Editing a minibinder against a Bacteroidota carrier domain protein

The target was a carrier domain-containing protein from a Bacteroidota bacterium, possibly a single domain of it. Its binding site was a mostly helical surface, with hydrophobic side chains bordered by acidic ones.

Target sequence: MSDKLKIEEALFAYVKENTYKETDSLTADTMLFVEGIFDSMGFALLLDHLEEAFGVSPDDDDLVEENFESINAIVAFIEKKRLSDS

Starting minibinder, 91 residues: SDAEREMYLKAFKRYAKAFVKGSRFALKLLFGQLKMILEKFPNDPAVDRKVFKKIEKAADKALEADKKQPGKDTKPIRELKALVKEWLAAN

Computed backbone of the complex, before any changes:
Amino acid sequence: MSDKLKIEEALFAYVKENTYKETDSLTADTMLFVEGIFDSMGFALLLDHLEEAFGVSPDDDDLVEENFESINAIVAFIEKKRLSDS
Amino acid sequence: SDAEREMYLKAFKRYAKAFVKGSRFALKLLFGQLKMILEKFPNDPAVDRKVFKKIEKAADKALEADKKQPGKDTKPIRELKALVKEWLAAN
């Protein structure tokens, strides 16, 4: 299993355990904030999780919608951040 | 609890810092987090007047920039600014 797929699987598991919303229709393209999966506090907890699980610590300039709007976006952000930090 | 309070305050400070640096994604997050802090911890001494002044200054700047853009919806910035000004006037 590729690192990308492992990251994706881990994020699916995290999102399913950390929202009060139904996740039966959750996909990697689901718009997490538009659909109400996460709110402002949910996002803060997500960022702490990214550091703990993947060693990625977003800085202030990383806080843009394109980086976090969906699981696919977060996977791409993690991969990009790991490459730039290595 | 103290742990819960610290989590809310940490998130608030993070979003405030990003908003002050110009992030518009942080605007929505900051407004949401600020409302929760003021509701749950209205008199918390860790809620710093200095941070609110920085937010106000950044909101003024963002509003002026948005006003120069025809058709730009300024309501999100105006709502944040109003909440911050109300708090500063009372504290």

The binder faced the site with its first two helices. All structures and effects on binding described here were computed by a model that predicts and assesses complexes, and none was measured. Each step edited the incumbent, the best design up to that point, and edits were carried forward only where stated.

Step 1 changed methionine 7 to leucine and alanine 18 to arginine, both in helix 1. The variant was expected to be a far weaker binder. Met7 had rested on target Met41 and Ala18 on target Leu63, and now no reliable complex was predicted. Arginine may have been too large for the space, but the two effects could not be separated.

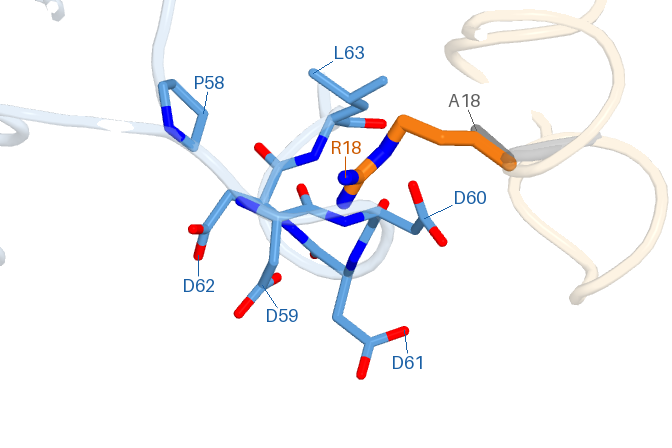
Alanine 18 to arginine, overlaid on the earlier pose near target Asp60 and Leu63, with the old side chain gray, the new one orange and target residues blue. These views use one predicted model apiece and draw its polar contacts as dashes; the text goes by what most predictions agree on, which may be fewer bonds.

Step 2 combined arginine 14 to asparagine in helix 1 with phenylalanine 25 to leucine in helix 2. Much weaker binding was expected. Arg14 had lain against target Leu47 and Leu63, while Phe25 had covered target Phe33, Phe43, Leu63, Val64 and Glu65. The variant could not be placed with confidence, and this step alone did not show which edit was responsible.

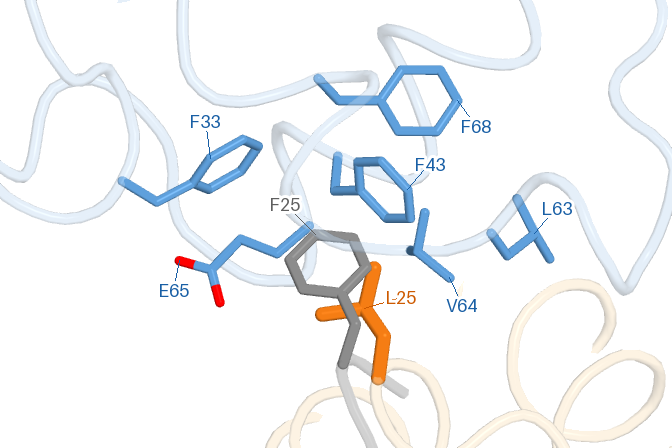
Phenylalanine 25 to leucine among target Phe33, Phe43, Leu63 and Phe68.

Step 3, alanine 11 to leucine in helix 1, gave a design expected to bind far more weakly. Ala11 had sat against target Met41, and with leucine the binding arrangement became uncertain. The helix probably lay too close to the target there to admit a larger side chain.

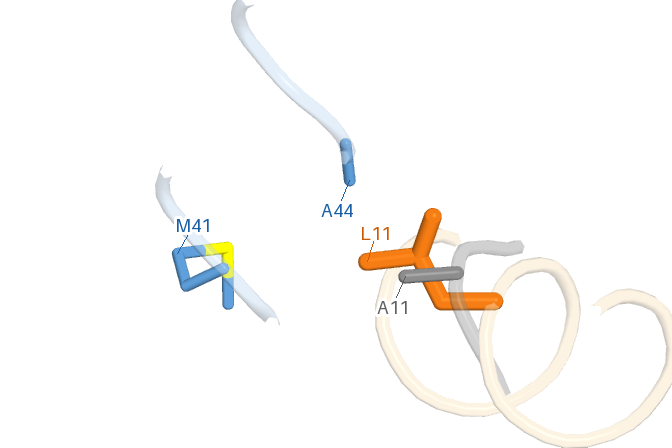
Alanine 11 to leucine beside target Met41 and Ala44.

In step 4, lysine 10 to leucine in helix 1 left expected binding about the same. The salt bridge to target Asp48 disappeared and leucine found no lasting partner, while binder Phe25 picked up target Phe68. The ion pair apparently contributed little, as is common for charges exposed to water.

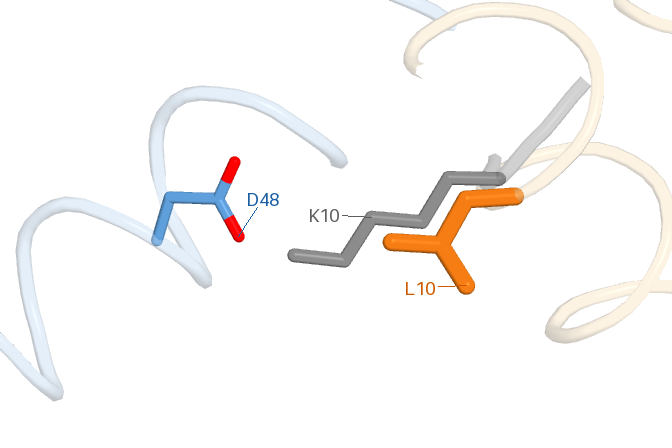
Lysine 10 to leucine near target Asp48.

Step 5 changed lysine 17 to glutamine, also in helix 1, and the variant was expected to bind about as well as the incumbent. A hydrogen bond replaced the salt bridge to target Asp60, and binder Lys21 lost its pairing with target Asp61. A neutral polar group seemed sufficient at position 17.

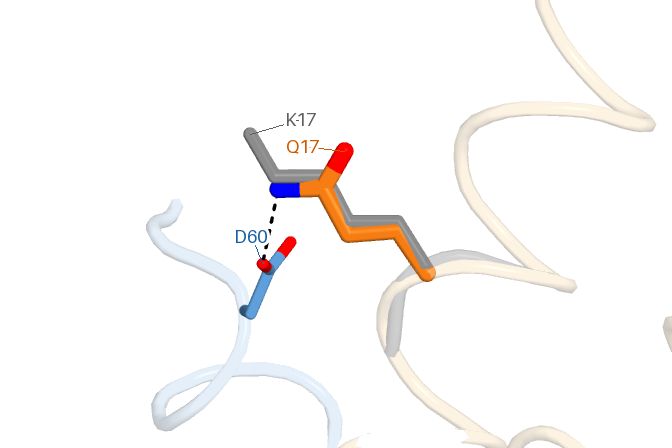
Lysine 17 to glutamine beside target Asp60.

Step 6 made the edit phenylalanine 25 to leucine alone. This design was expected to be a stronger binder and became the incumbent. Leucine kept target Phe43, Leu63, Val64 and Glu65 and exchanged Phe33 for Phe68. Binder Lys28 and Leu29 took over target Phe33, and binder Gln33 gained a hydrogen bond to the backbone of target Met41. The smaller hydrophobic side chain may have let helix 2 settle more closely. By inference, the loss in step 2 involved the replacement of Arg14.

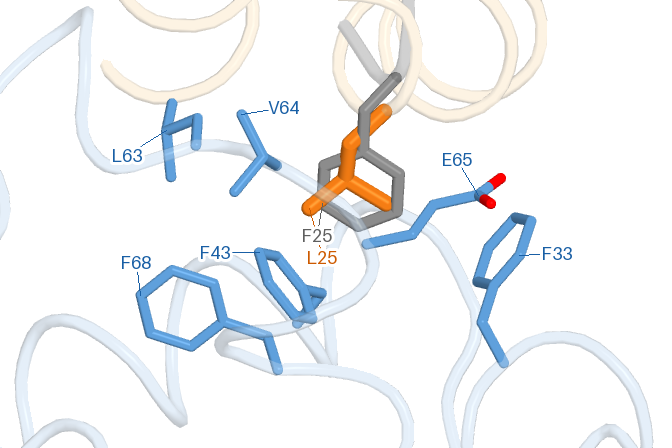
Phenylalanine 25 to leucine with target Phe33, Phe43, Leu63, Val64, Glu65 and Phe68.

Step 7, valine 20 to isoleucine in helix 1, made no appreciable difference to expected binding. Neither side chain touched the target consistently, which probably explained the result.

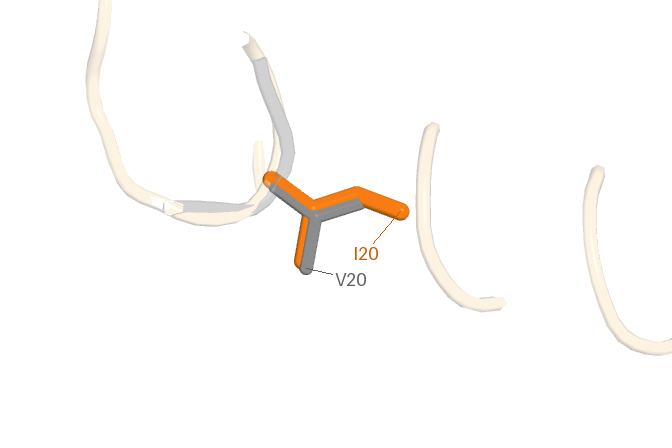
Valine 20 to isoleucine, with no target residue near enough to show.

Step 8 paired tyrosine 8 to tryptophan in helix 1 with leucine 25 to arginine. The result was expected to be a far weaker binder. Tyr8 had leaned on target Met41 and Leu25 had occupied the patch around target Phe43 and Leu63, but the variant had no dependable docked structure. Burying a charge in that patch was a plausible cause, although tryptophan could have contributed.

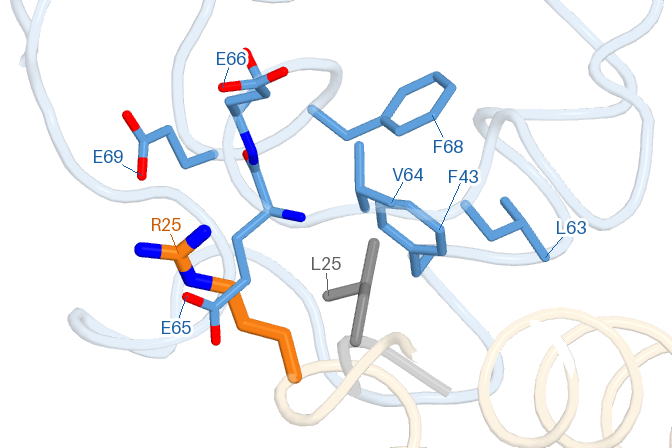
Leucine 25 to arginine, overlaid on the earlier pose near target Phe43, Leu63, Glu65 and Phe68.

With methionine 36 to glutamate in helix 2, step 9 left expected binding essentially unchanged. Methionine had touched target Asp39 and Met41, whereas glutamate put a negative charge near Asp39. The contacts did not explain why this cost so little.

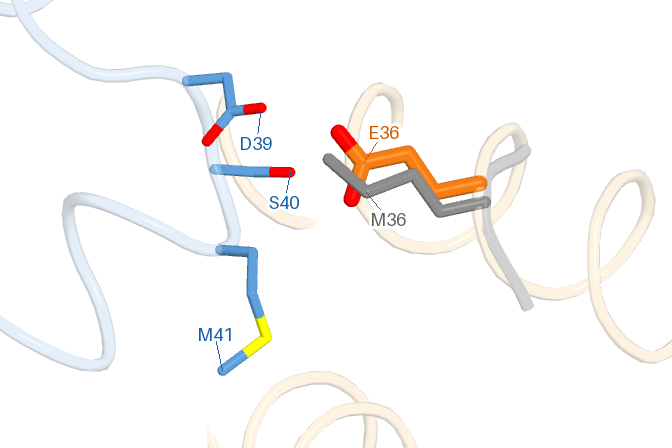
Methionine 36 to glutamate near target Asp39, Ser40 and Met41.

Step 10 changed tyrosine 15 to methionine in helix 1, and expected binding fell sharply. Tyrosine had pressed against target Ser40, Phe43 and Ala44 while hydrogen bonding to the backbone of Ser40 and Ala44. Methionine offered neither a ring nor a hydroxyl, which may be why no convincing complex emerged.

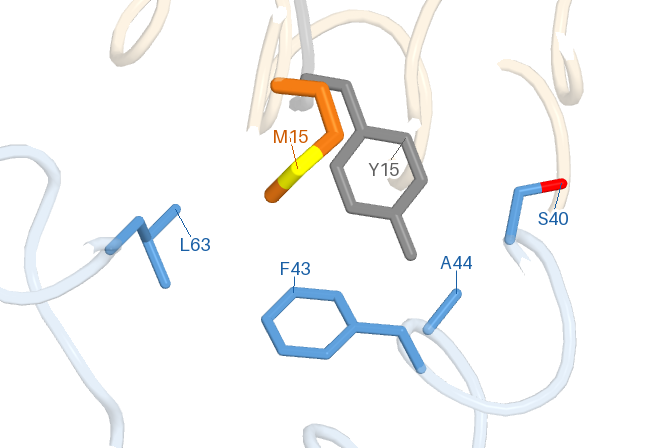
Tyrosine 15 to methionine among target Ser40, Phe43, Ala44 and Leu63.

Step 11, leucine 29 to lysine in helix 2, was expected to produce a much weaker binder. Leucine had nestled against target Phe33, Ser40 and Phe43, and the variant's placement was uncertain. A charged group was probably costly to bury there.

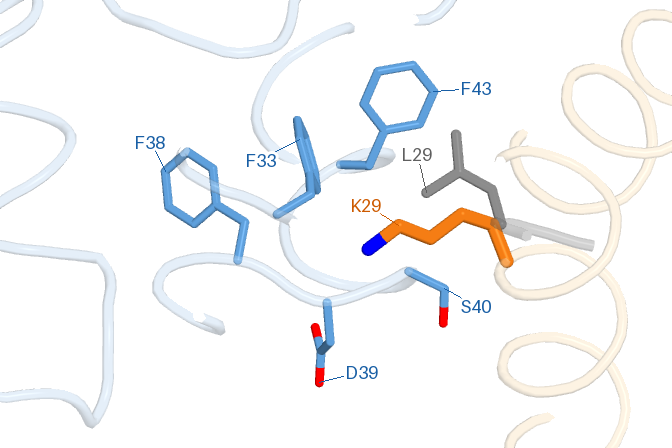
Leucine 29 to lysine near target Phe33, Ser40 and Phe43.

Step 12 joined tyrosine 8 to tryptophan with lysine 10 to glutamate, and a weaker binder was expected. Tryptophan still touched target Met41, but the salt bridge from position 10 to target Asp48 was gone. Binder Leu25 lost target Phe43, and binder Gln33 traded its hydrogen bonds with target Ser40 and Met41 for simple contact with Ser40. Since step 4 had tolerated losing the bridge, the larger ring or the new negative charge seemed likelier causes.

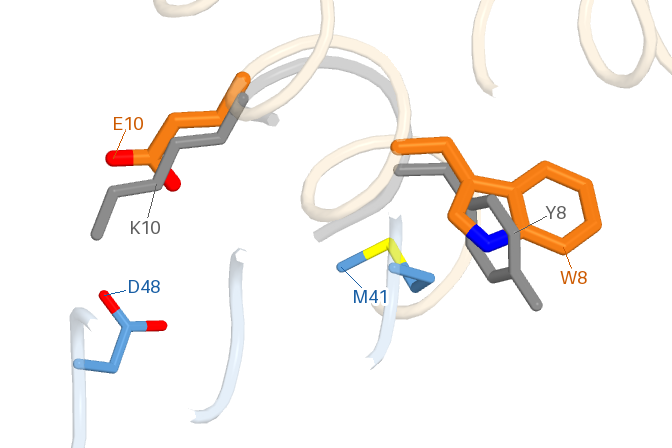
Tyrosine 8 to tryptophan and lysine 10 to glutamate, with target Met41 and Asp48.

Step 13 changed leucine 29 to arginine. Binding was expected to be far weaker. Leucine's fit against target Phe33 and Phe43 gave way to an unreliable complex, as with lysine, suggesting that this aromatic surface did not accept a long, positive side chain.

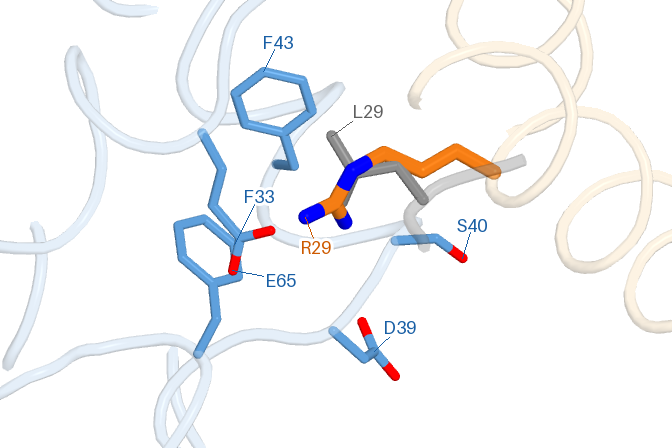
Leucine 29 to arginine near target Phe33, Ser40, Phe43 and Glu65.

Step 14 combined methionine 36 to glutamate with aspartate 73 to glutamate, in a loop. The variant was expected to be a stronger binder, and both edits passed into the incumbent. Glu36 remained near the like charge of target Asp39, but now touched it and hydrogen bonded to the backbone of target Ser40 and Met41. Binder Gln33 settled against those latter residues, and binder Leu29 gained a backbone hydrogen bond to Ser40, while binder Lys10 and Lys17 lost their salt bridges. Position 73 had no lasting target contact before or after, so why the pair outperformed the single edit of step 9 remained unclear.

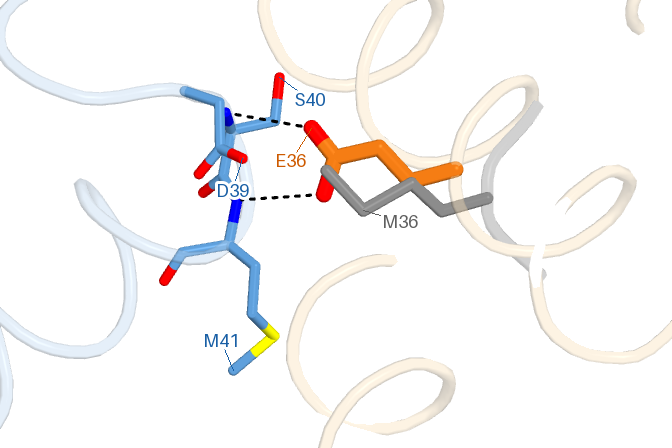
Methionine 36 to glutamate beside target Asp39, Ser40 and Met41.

In step 15, alanine 11 to phenylalanine yielded what was expected to be a far weaker binder. The ring reached beyond target Met41 to Ala44 and Asp48, but binder Ala18 lost target Leu63 and binder Gln33 no longer packed against target Ser40. Together with step 3, this suggested that bulk here wedged the surfaces apart.

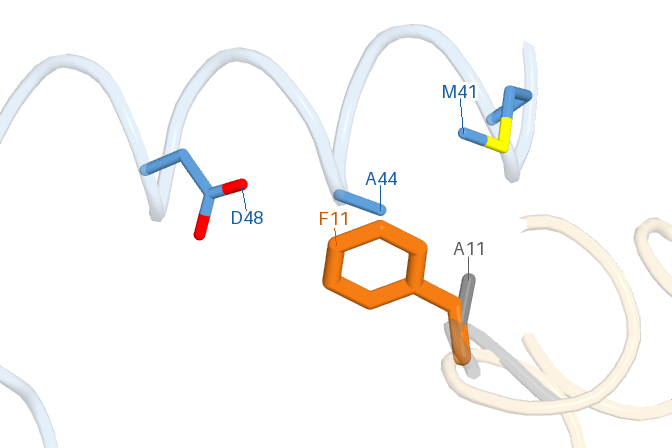
Alanine 11 to phenylalanine with target Met41, Ala44 and Asp48.

Step 16 changed glutamine 33 to leucine in helix 2. Stronger binding was expected, and the design became the incumbent. Leucine kept the packing against target Ser40 and Met41 and the backbone hydrogen bond to Ser40, giving up the hydrogen bond to Met41. Binder Glu36 also came to rest on Ser40. A nonpolar neighbor probably suited the target's methionine well enough to outweigh the lost bond.

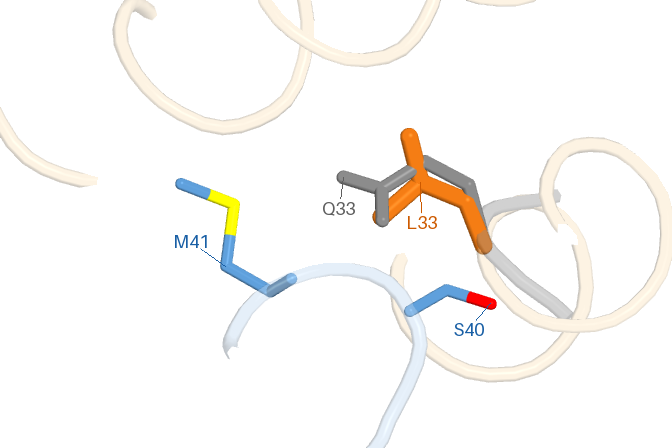
Glutamine 33 to leucine beside target Ser40 and Met41.

Step 17, tyrosine 15 to asparagine, was expected to weaken binding greatly. Tyrosine had spanned target Ser40, Phe43, Ala44 and Leu63, and without it no trustworthy arrangement was found. Although able to hydrogen bond, asparagine was presumably too short to reach the target backbone or fill the space.

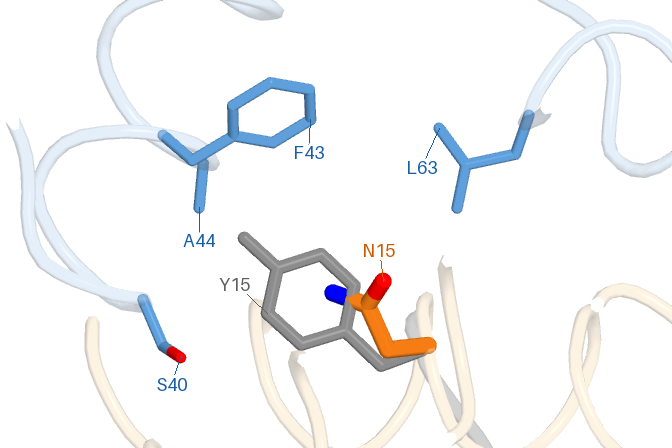
Tyrosine 15 to asparagine, overlaid on the earlier pose with target Ser40, Phe43, Ala44 and Leu63.

Step 18 changed lysine 21 to phenylalanine in helix 1, and the variant was expected to be a weaker binder. The ring touched target Asp60 and Asp61 but could not keep the salt bridge to Asp60. Binder Ala18 also lost Asp60, and binder Arg14 lost a hydrogen bond to the backbone of target Pro58. This acidic edge appeared to prefer a positive partner.

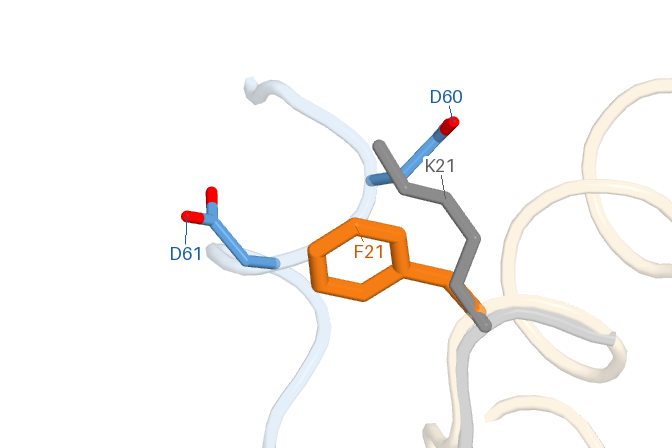
Lysine 21 to phenylalanine near target Asp60 and Asp61.

The best design overall came from step 16 and was expected to be a far stronger binder than the start. It carried phenylalanine 25 to leucine, glutamine 33 to leucine, methionine 36 to glutamate and aspartate 73 to glutamate.

Final sequence: SDAEREMYLKAFKRYAKAFVKGSRLALKLLFGLLKEILEKFPNDPAVDRKVFKKIEKAADKALEADKKQPGKETKPIRELKALVKEWLAAN

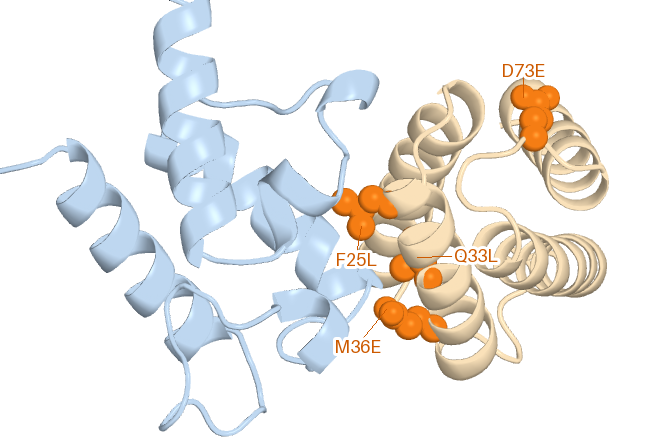
The final complex, with the target pale blue, the binder pale orange and side chains that differ from the start as orange spheres.

The predictions favored a binder with leucines at 25, 29 and 33, covering the target's hydrophobic surface from Leu63 past Phe33 and Phe43 to Met41. On helix 1 they favored Tyr15 for its ring and hydrogen bonds, a small residue at 11, lysine at 21 facing target Asp60, and probably Arg14. Glu36 was favored only together with Glu73, while binder positions 10, 17 and 20 tolerated the single edits tried. The changes to avoid, by these predictions, were bulk at 11, loss of Tyr15, an aromatic ring at 21, and positive charge at 29 and probably at 25.